Engineer: The target is an archaeal nucleotidyltransferase domain protein.

Target sequence: MDKKQVREIEWLLKKIKMKYRDAKILLFGSRARGDYLESSDYDLLVLSDDFENMPFRKRLDEIYELVDRAVNVEIICLTHKEFNKRRNELSIIKEIAKEGLVV

Starting minibinder: DLFERYIRRARELFREFGVSEEAFEREKAKFRRIRRHFAGASRAALARELEELLILIRHKLEYLARFR

This is the structural model for those sequences.
Amino acid sequence: MDKKQVREIEWLLKKIKMKYRDAKILLFGSRARGDYLESSDYDLLVLSDDFENMPFRKRLDEIYELVDRAVNVEIICLTHKEFNKRRNELSIIKEIAKEGLVV
Amino acid sequence: DLFERYIRRARELFREFGVSEEAFEREKAKFRRIRRHFAGASRAALARELEELLILIRHKLEYLARFR
Repeated sequence: MDKKQVREIEWLLKKIKMKYRDAKILLFGSRARGDYLESSDYDLLVLSDDFENMPFRKRLDEIYELVDRAVNVEIICLTHKEFNKRRNELSIIKEIAKEGLVV
Repeated sequence: DLFERYIRRARELFREFGVSEEAFEREKAKFRRIRRHFAGASRAALARELEELLILIRHKLEYLARFR
């Protein structure tokens, strides 16, 4: 089921899933909560085991290479293991785990 | 005072990339949510979360600058 909240970035979601075959993507922030403006960014959490042993900055470099057109997107990249650990700690990831929408 | 330092750093970052005050005000709300959520946390835990947000913002702005 396509969600209206991510229609503008469906092309990016597809590219991420093609590059990281195990990818699970959560939309969070104002667009997931429903209190967003037209100009609000898209806040994405991308989970993939392909990030294992990859420094945090390199993950961002790789994921943003997929962004080939102007769209206001902020992306967090974690392994599934890192996500499961941090969602059980006092962290922003815990909030994403509660309010995030799988897209 | 820690929060104010990070807000100042964020404003400087937005100014560096020529981003509007309106966009900065929306991003400032994310910093406020972190402060609110971590109100009972250690200063170090709060600083870590604020630093992570700044890093994410810088990466976004660096990559979006490609399309100007």

Analyst: Every structure and binding outcome here comes from prediction, with nothing measured.

Engineer: What does His37Ala+Tyr63Met do to the starting binder?

Analyst: This candidate is predicted to bind more tightly and becomes the incumbent. On binder helix 2, His37 hydrogen-bonds to target Glu95, whereas alanine only grazes target Leu90. On helix 3, Met63 keeps the tyrosine's contact with target Tyr64 and adds target Val67. A flexible nonpolar chain may suit that patch, but neither change can be credited alone.

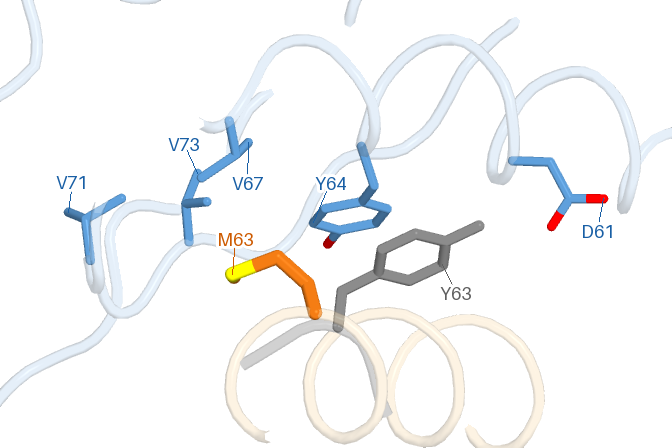
Tyr63Met is shown with the old side chain gray, the new one orange, and target residues including Tyr64 and Val67 blue. Throughout, dashed lines are the polar contacts of just the one model drawn; some don't hold up in repeat predictions, and the text doesn't count them.

Engineer: What about Arg66Glu on helix 3?

Analyst: It is expected to be a far weaker binder, so the arginine stays. Binder Arg66 hydrogen-bonds to the backbone of target Tyr64 and Val67. Glutamate cannot donate such bonds, a plausible cause, though the candidate cannot be placed reliably enough to tell.

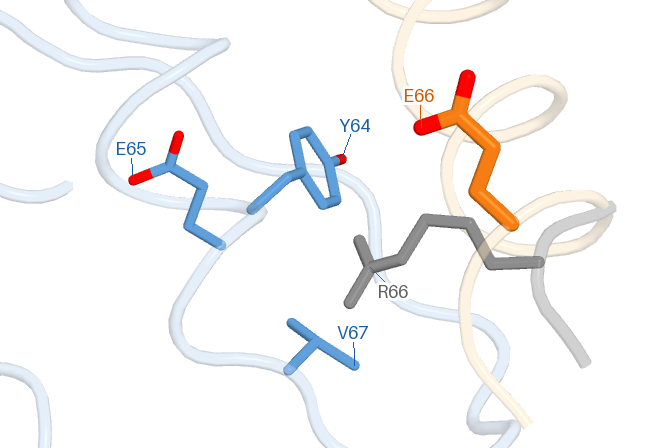
Arg66Glu is laid onto the earlier design's pose beside target Tyr64, Glu65 and Val67.

Engineer: And Leu53Tyr, on the same helix?

Analyst: Predicted binding is about the same, and the incumbent stands. Leucine only brushes target Glu74, while tyrosine rests against it and forms a hydrogen bond. Meanwhile binder Glu49 loses its contact with target Ser91 and its bond to the Ile92 backbone, perhaps offsetting the gain.

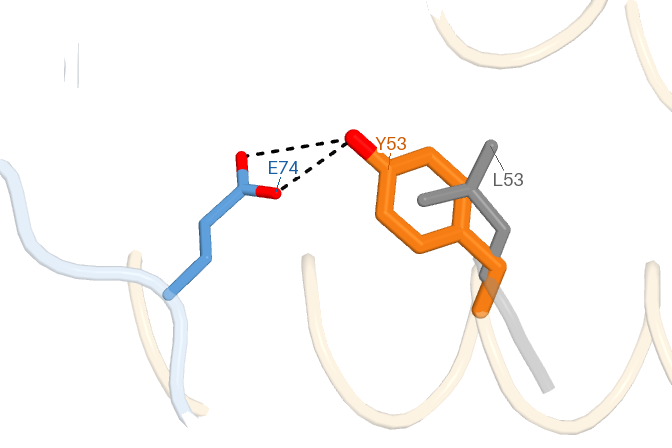
Leu53Tyr is shown beside target Glu74.

Engineer: How does Glu52Asn fare?

Analyst: It is expected to bind about as well and is not kept. On helix 3, Glu52 lies against target Phe56 and forms a salt bridge with target Arg86. The shorter, neutral asparagine scarcely reaches that arginine, so this bridge appears dispensable.

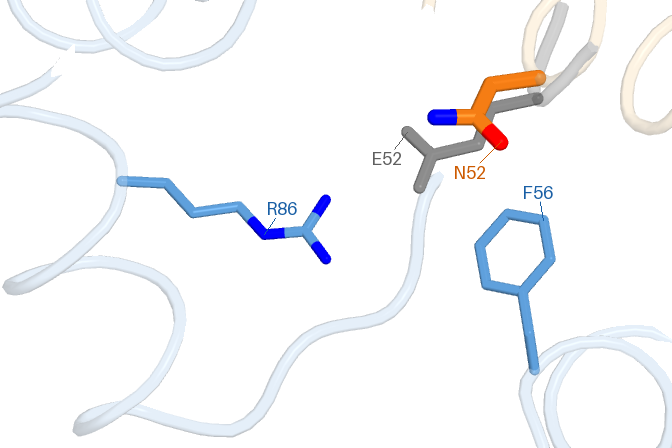
Glu52Asn appears with target Phe56 and Arg86.

Engineer: And Glu49Ser, a helical turn away?

Analyst: That candidate is predicted to bind more weakly and is dropped. Binder Glu49 pairs with target Arg86, touches Ser91 and hydrogen-bonds to the Ile92 backbone. Serine makes no lasting contact, probably because it lacks both the reach and the charge.

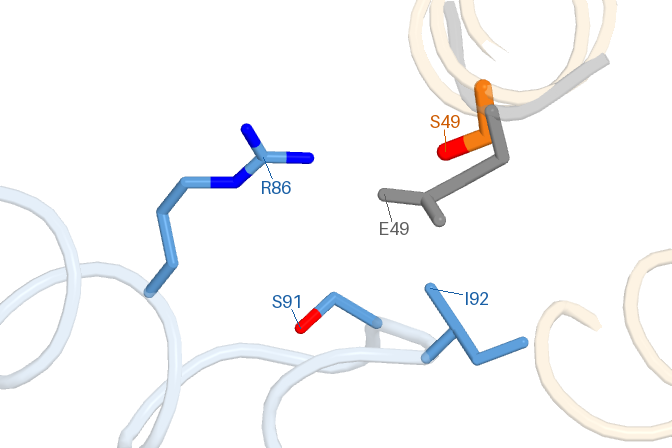
Glu49Ser is shown with target Arg86, Ser91 and Ile92.

Engineer: What happens with Leu56Val?

Analyst: It is expected to be a stronger binder and becomes the incumbent. In the middle of helix 3, leucine contacts target Phe56, Leu60 and Ile76. Valine keeps the phenylalanine but otherwise meets target Glu74 and Ile75, while binder Ala41, in a loop, gains target Leu90. The shorter, branched side chain may let the helix settle more comfortably against the target's strand.

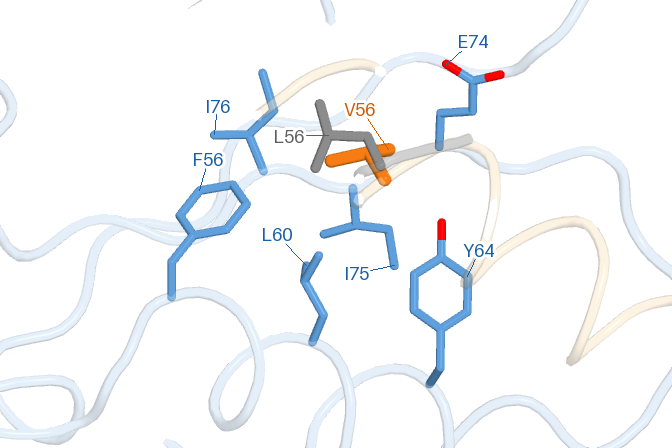
Leu56Val is shown among target Phe56, Leu60, Glu74, Ile75 and Ile76.

Engineer: What about Phe38Leu on helix 2?

Analyst: This candidate is predicted to bind far more tightly and takes over as incumbent. Phenylalanine sits against target Leu90, Ser91 and Ile92, and leucine gives up Ile92. Binder Arg33 now contacts that isoleucine, while binder Glu51 and His59 engage target Arg57. Less bulk may improve the overall seating, although the contacts do not fully explain so large a gain.

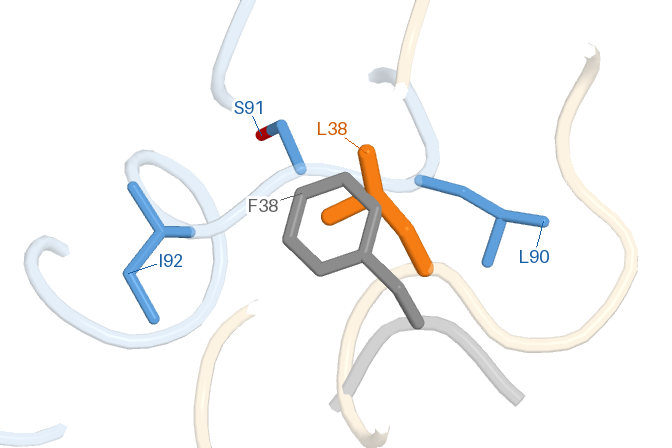
Phe38Leu appears beside target Leu90, Ser91 and Ile92.

Engineer: How does Ile55Gln compare?

Analyst: Expected binding is essentially unchanged, so isoleucine stays. From helix 3, either side chain lies against target Phe56 and Arg57, suggesting that this spot tolerates a polar tip.

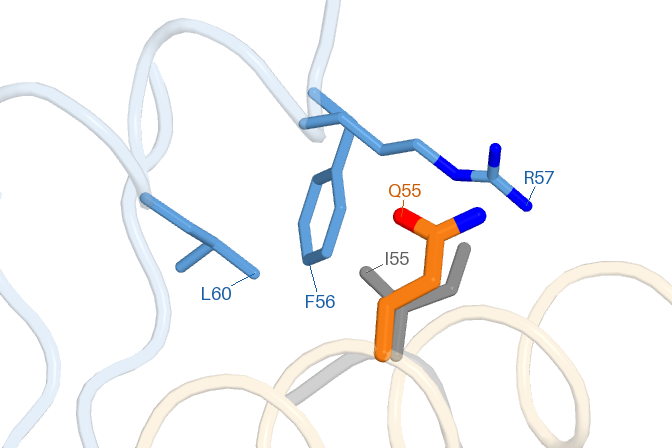
Ile55Gln is shown with target Phe56, Arg57 and Leu60.

Engineer: And Arg33Lys on binder helix 2?

Analyst: It is expected to be a weaker binder and is set aside. The binder's arginine touches target Ile92 and forms a salt bridge with target Glu99, despite lying near the target's own Arg33. Lysine loses those favorable contacts and rests against that positive target residue, plausibly leaving the repulsion uncompensated.

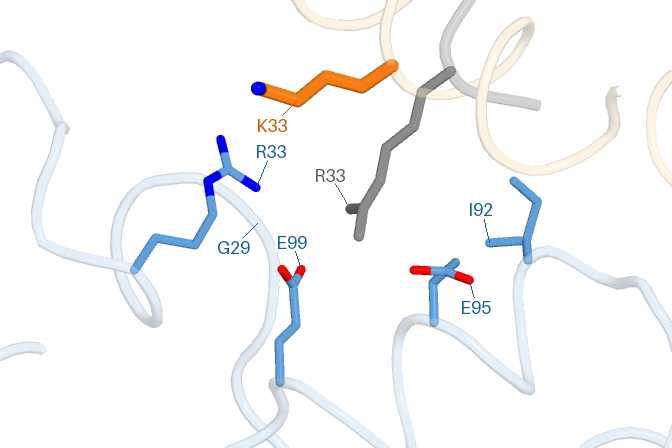
Binder Arg33Lys is shown near target Arg33, Ile92 and Glu99.

Engineer: What does Leu53Tyr+Ile55Gln give?

Analyst: The pair is predicted to bind about as tightly as the incumbent, which remains. Binder Tyr53 again hydrogen-bonds to target Glu74, and binder Gln55 trades packing against target Phe56 and Arg57 for a hydrogen bond to that arginine. Binder Glu51 and His59 lose their hold on it. New hydrogen bonds may bring little when they replace bonds to water.

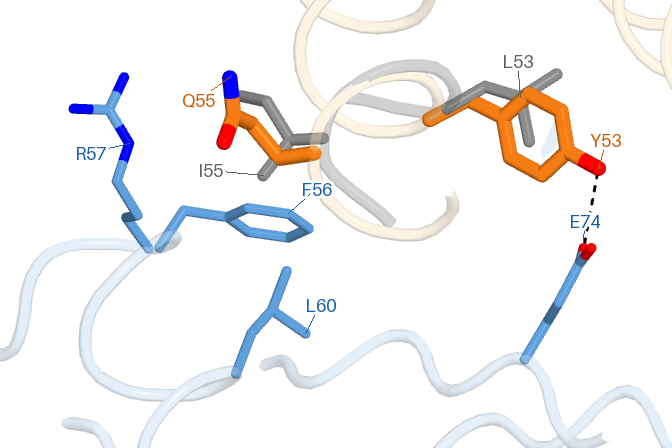
Leu53Tyr+Ile55Gln appears with target Phe56, Arg57, Leu60 and Glu74.

Engineer: What about Glu27Ser on helix 2?

Analyst: Predicted binding hardly moves, and the change is not kept. Binder Glu27 sits near the negative charges of target Asp41 and Glu74. Serine removes that apparent repulsion and just skims the latter, so the mismatch seems to cost little.

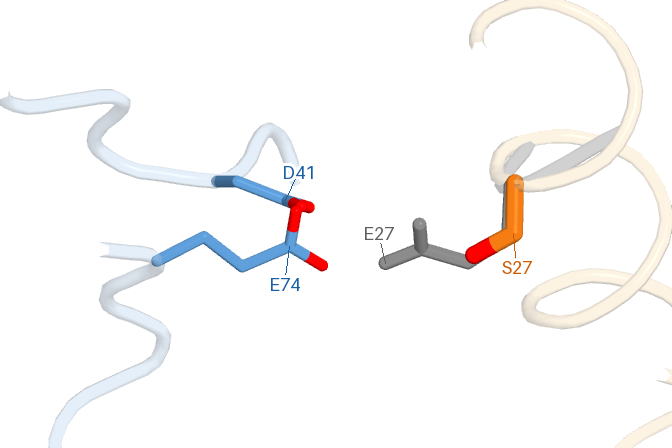
Glu27Ser is shown near target Asp41 and Glu74.

Engineer: And Ile57Ala on helix 3?

Analyst: It is expected to be a comparable binder, leaving the incumbent in place. Both side chains make only glancing contact with target Glu74, which fits a position at the margin of the interface.

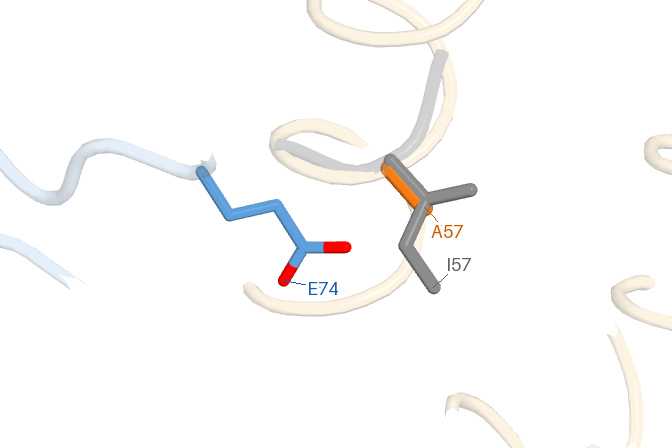
Ile57Ala appears beside target Glu74.

Engineer: How does Arg33Lys+Ile55Gln fare?

Analyst: This candidate is predicted to bind about as tightly and is not adopted. Here binder Lys33 keeps the arginine's contacts with target Ile92 and Glu99, while binder Gln55 keeps target Phe56 and Arg57. Set beside lysine alone, this suggests that the contacts at position 33 matter more than which positive residue makes them. Why lysine holds them only in the pair is unclear.

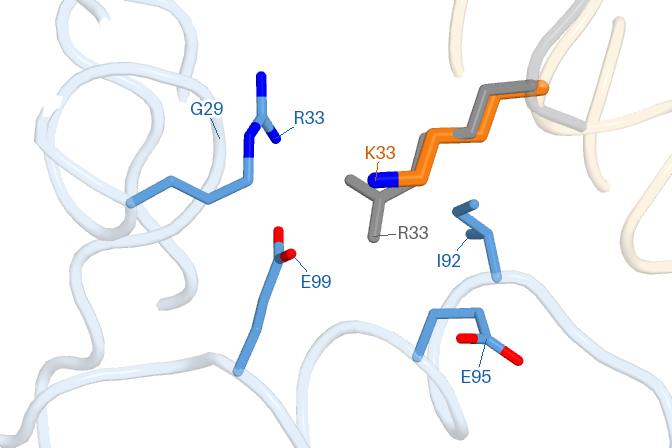
Binder Arg33Lys appears with target Arg33, Ile92, Glu95 and Glu99.

Engineer: What about Arg33His?

Analyst: It is predicted to bind more weakly, so arginine stays. Histidine, shorter and mostly neutral, loses the packing against target Ile92 and the salt bridge to Glu99, and only faintly contacts target Arg33 and Glu99. That again points to a need for reach and positive charge.

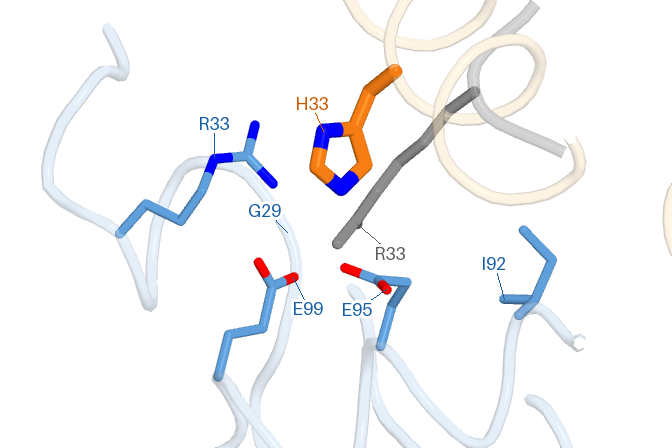
Binder Arg33His is shown with target Arg33, Ile92 and Glu99.

Engineer: What does Glu27Ile do?

Analyst: Expected binding stays level, and the incumbent holds. Isoleucine removes the negative charge near target Asp41 and Glu74 but hardly engages the surface, and binder Lys60 loses its salt bridge to that aspartate. As with serine, neutralizing this position brings no predicted benefit.

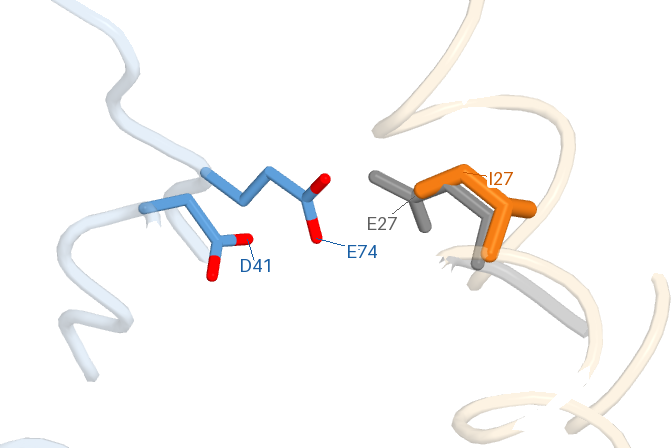
Glu27Ile appears near target Asp41 and Glu74.

Engineer: And Glu51Gln on helix 3?

Analyst: It is predicted to bind about equally well and is not carried forward. The glutamate's salt bridge with target Arg57 dwindles to a light touch, so that bridge is unlikely to explain the gain from Phe38Leu.

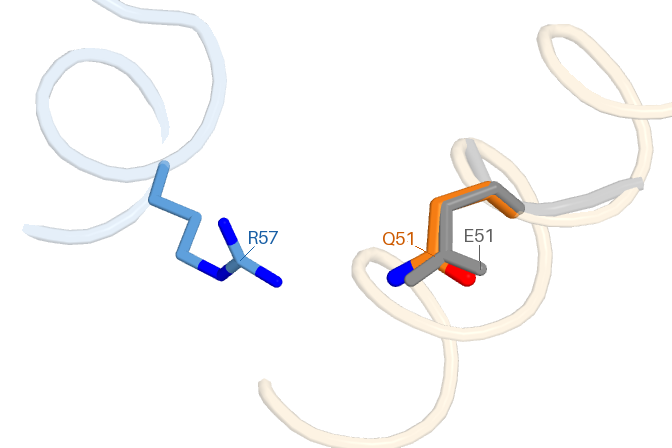
Glu51Gln is shown beside target Arg57.

Engineer: Which design is best overall?

Analyst: The incumbent, carrying His37Ala+Phe38Leu+Leu56Val+Tyr63Met, which is expected to be a far stronger binder than the start.

Final sequence: DLFERYIRRARELFREFGVSEEAFEREKAKFRRIRRALAGASRAALARELEELLIVIRHKLEMLARFR

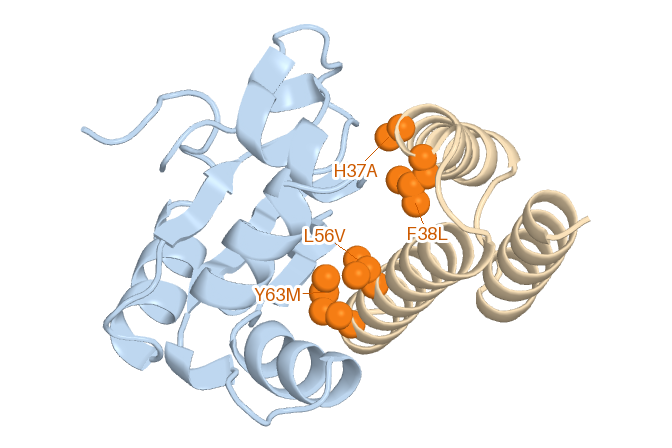
The whole final complex shows the target in pale blue and the binder in pale orange, with side chains that differ from the start as orange spheres.

Engineer: What does this target want from a binder?

Analyst: The predictions favor modestly sized nonpolar side chains: leucine at binder position 38 against target Leu90 and Ser91, and valine at 56 against target Phe56, Glu74 and Ile75. Binder Ala37 and Met63 are supported only as a pair.

They also favor long, charged side chains at particular sites: binder Glu49 for target Arg86 and the Ile92 backbone, binder Arg33 for target Ile92 and Glu99, and binder Arg66, probably for the backbone around target Tyr64. Binder Lys30 and Lys60 pair with the acidic patch around target Asp41 and Glu74, though no candidate tests them.

The changes to avoid are glutamate at binder position 66, serine at 49, substitutions at 33 that lose its contacts, and a return to the bulkier residues at 38 and 56. The changes tried at 27, 51, 52, 53, 55 and 57 make little predicted difference, even where they add a hydrogen bond or remove a like charge.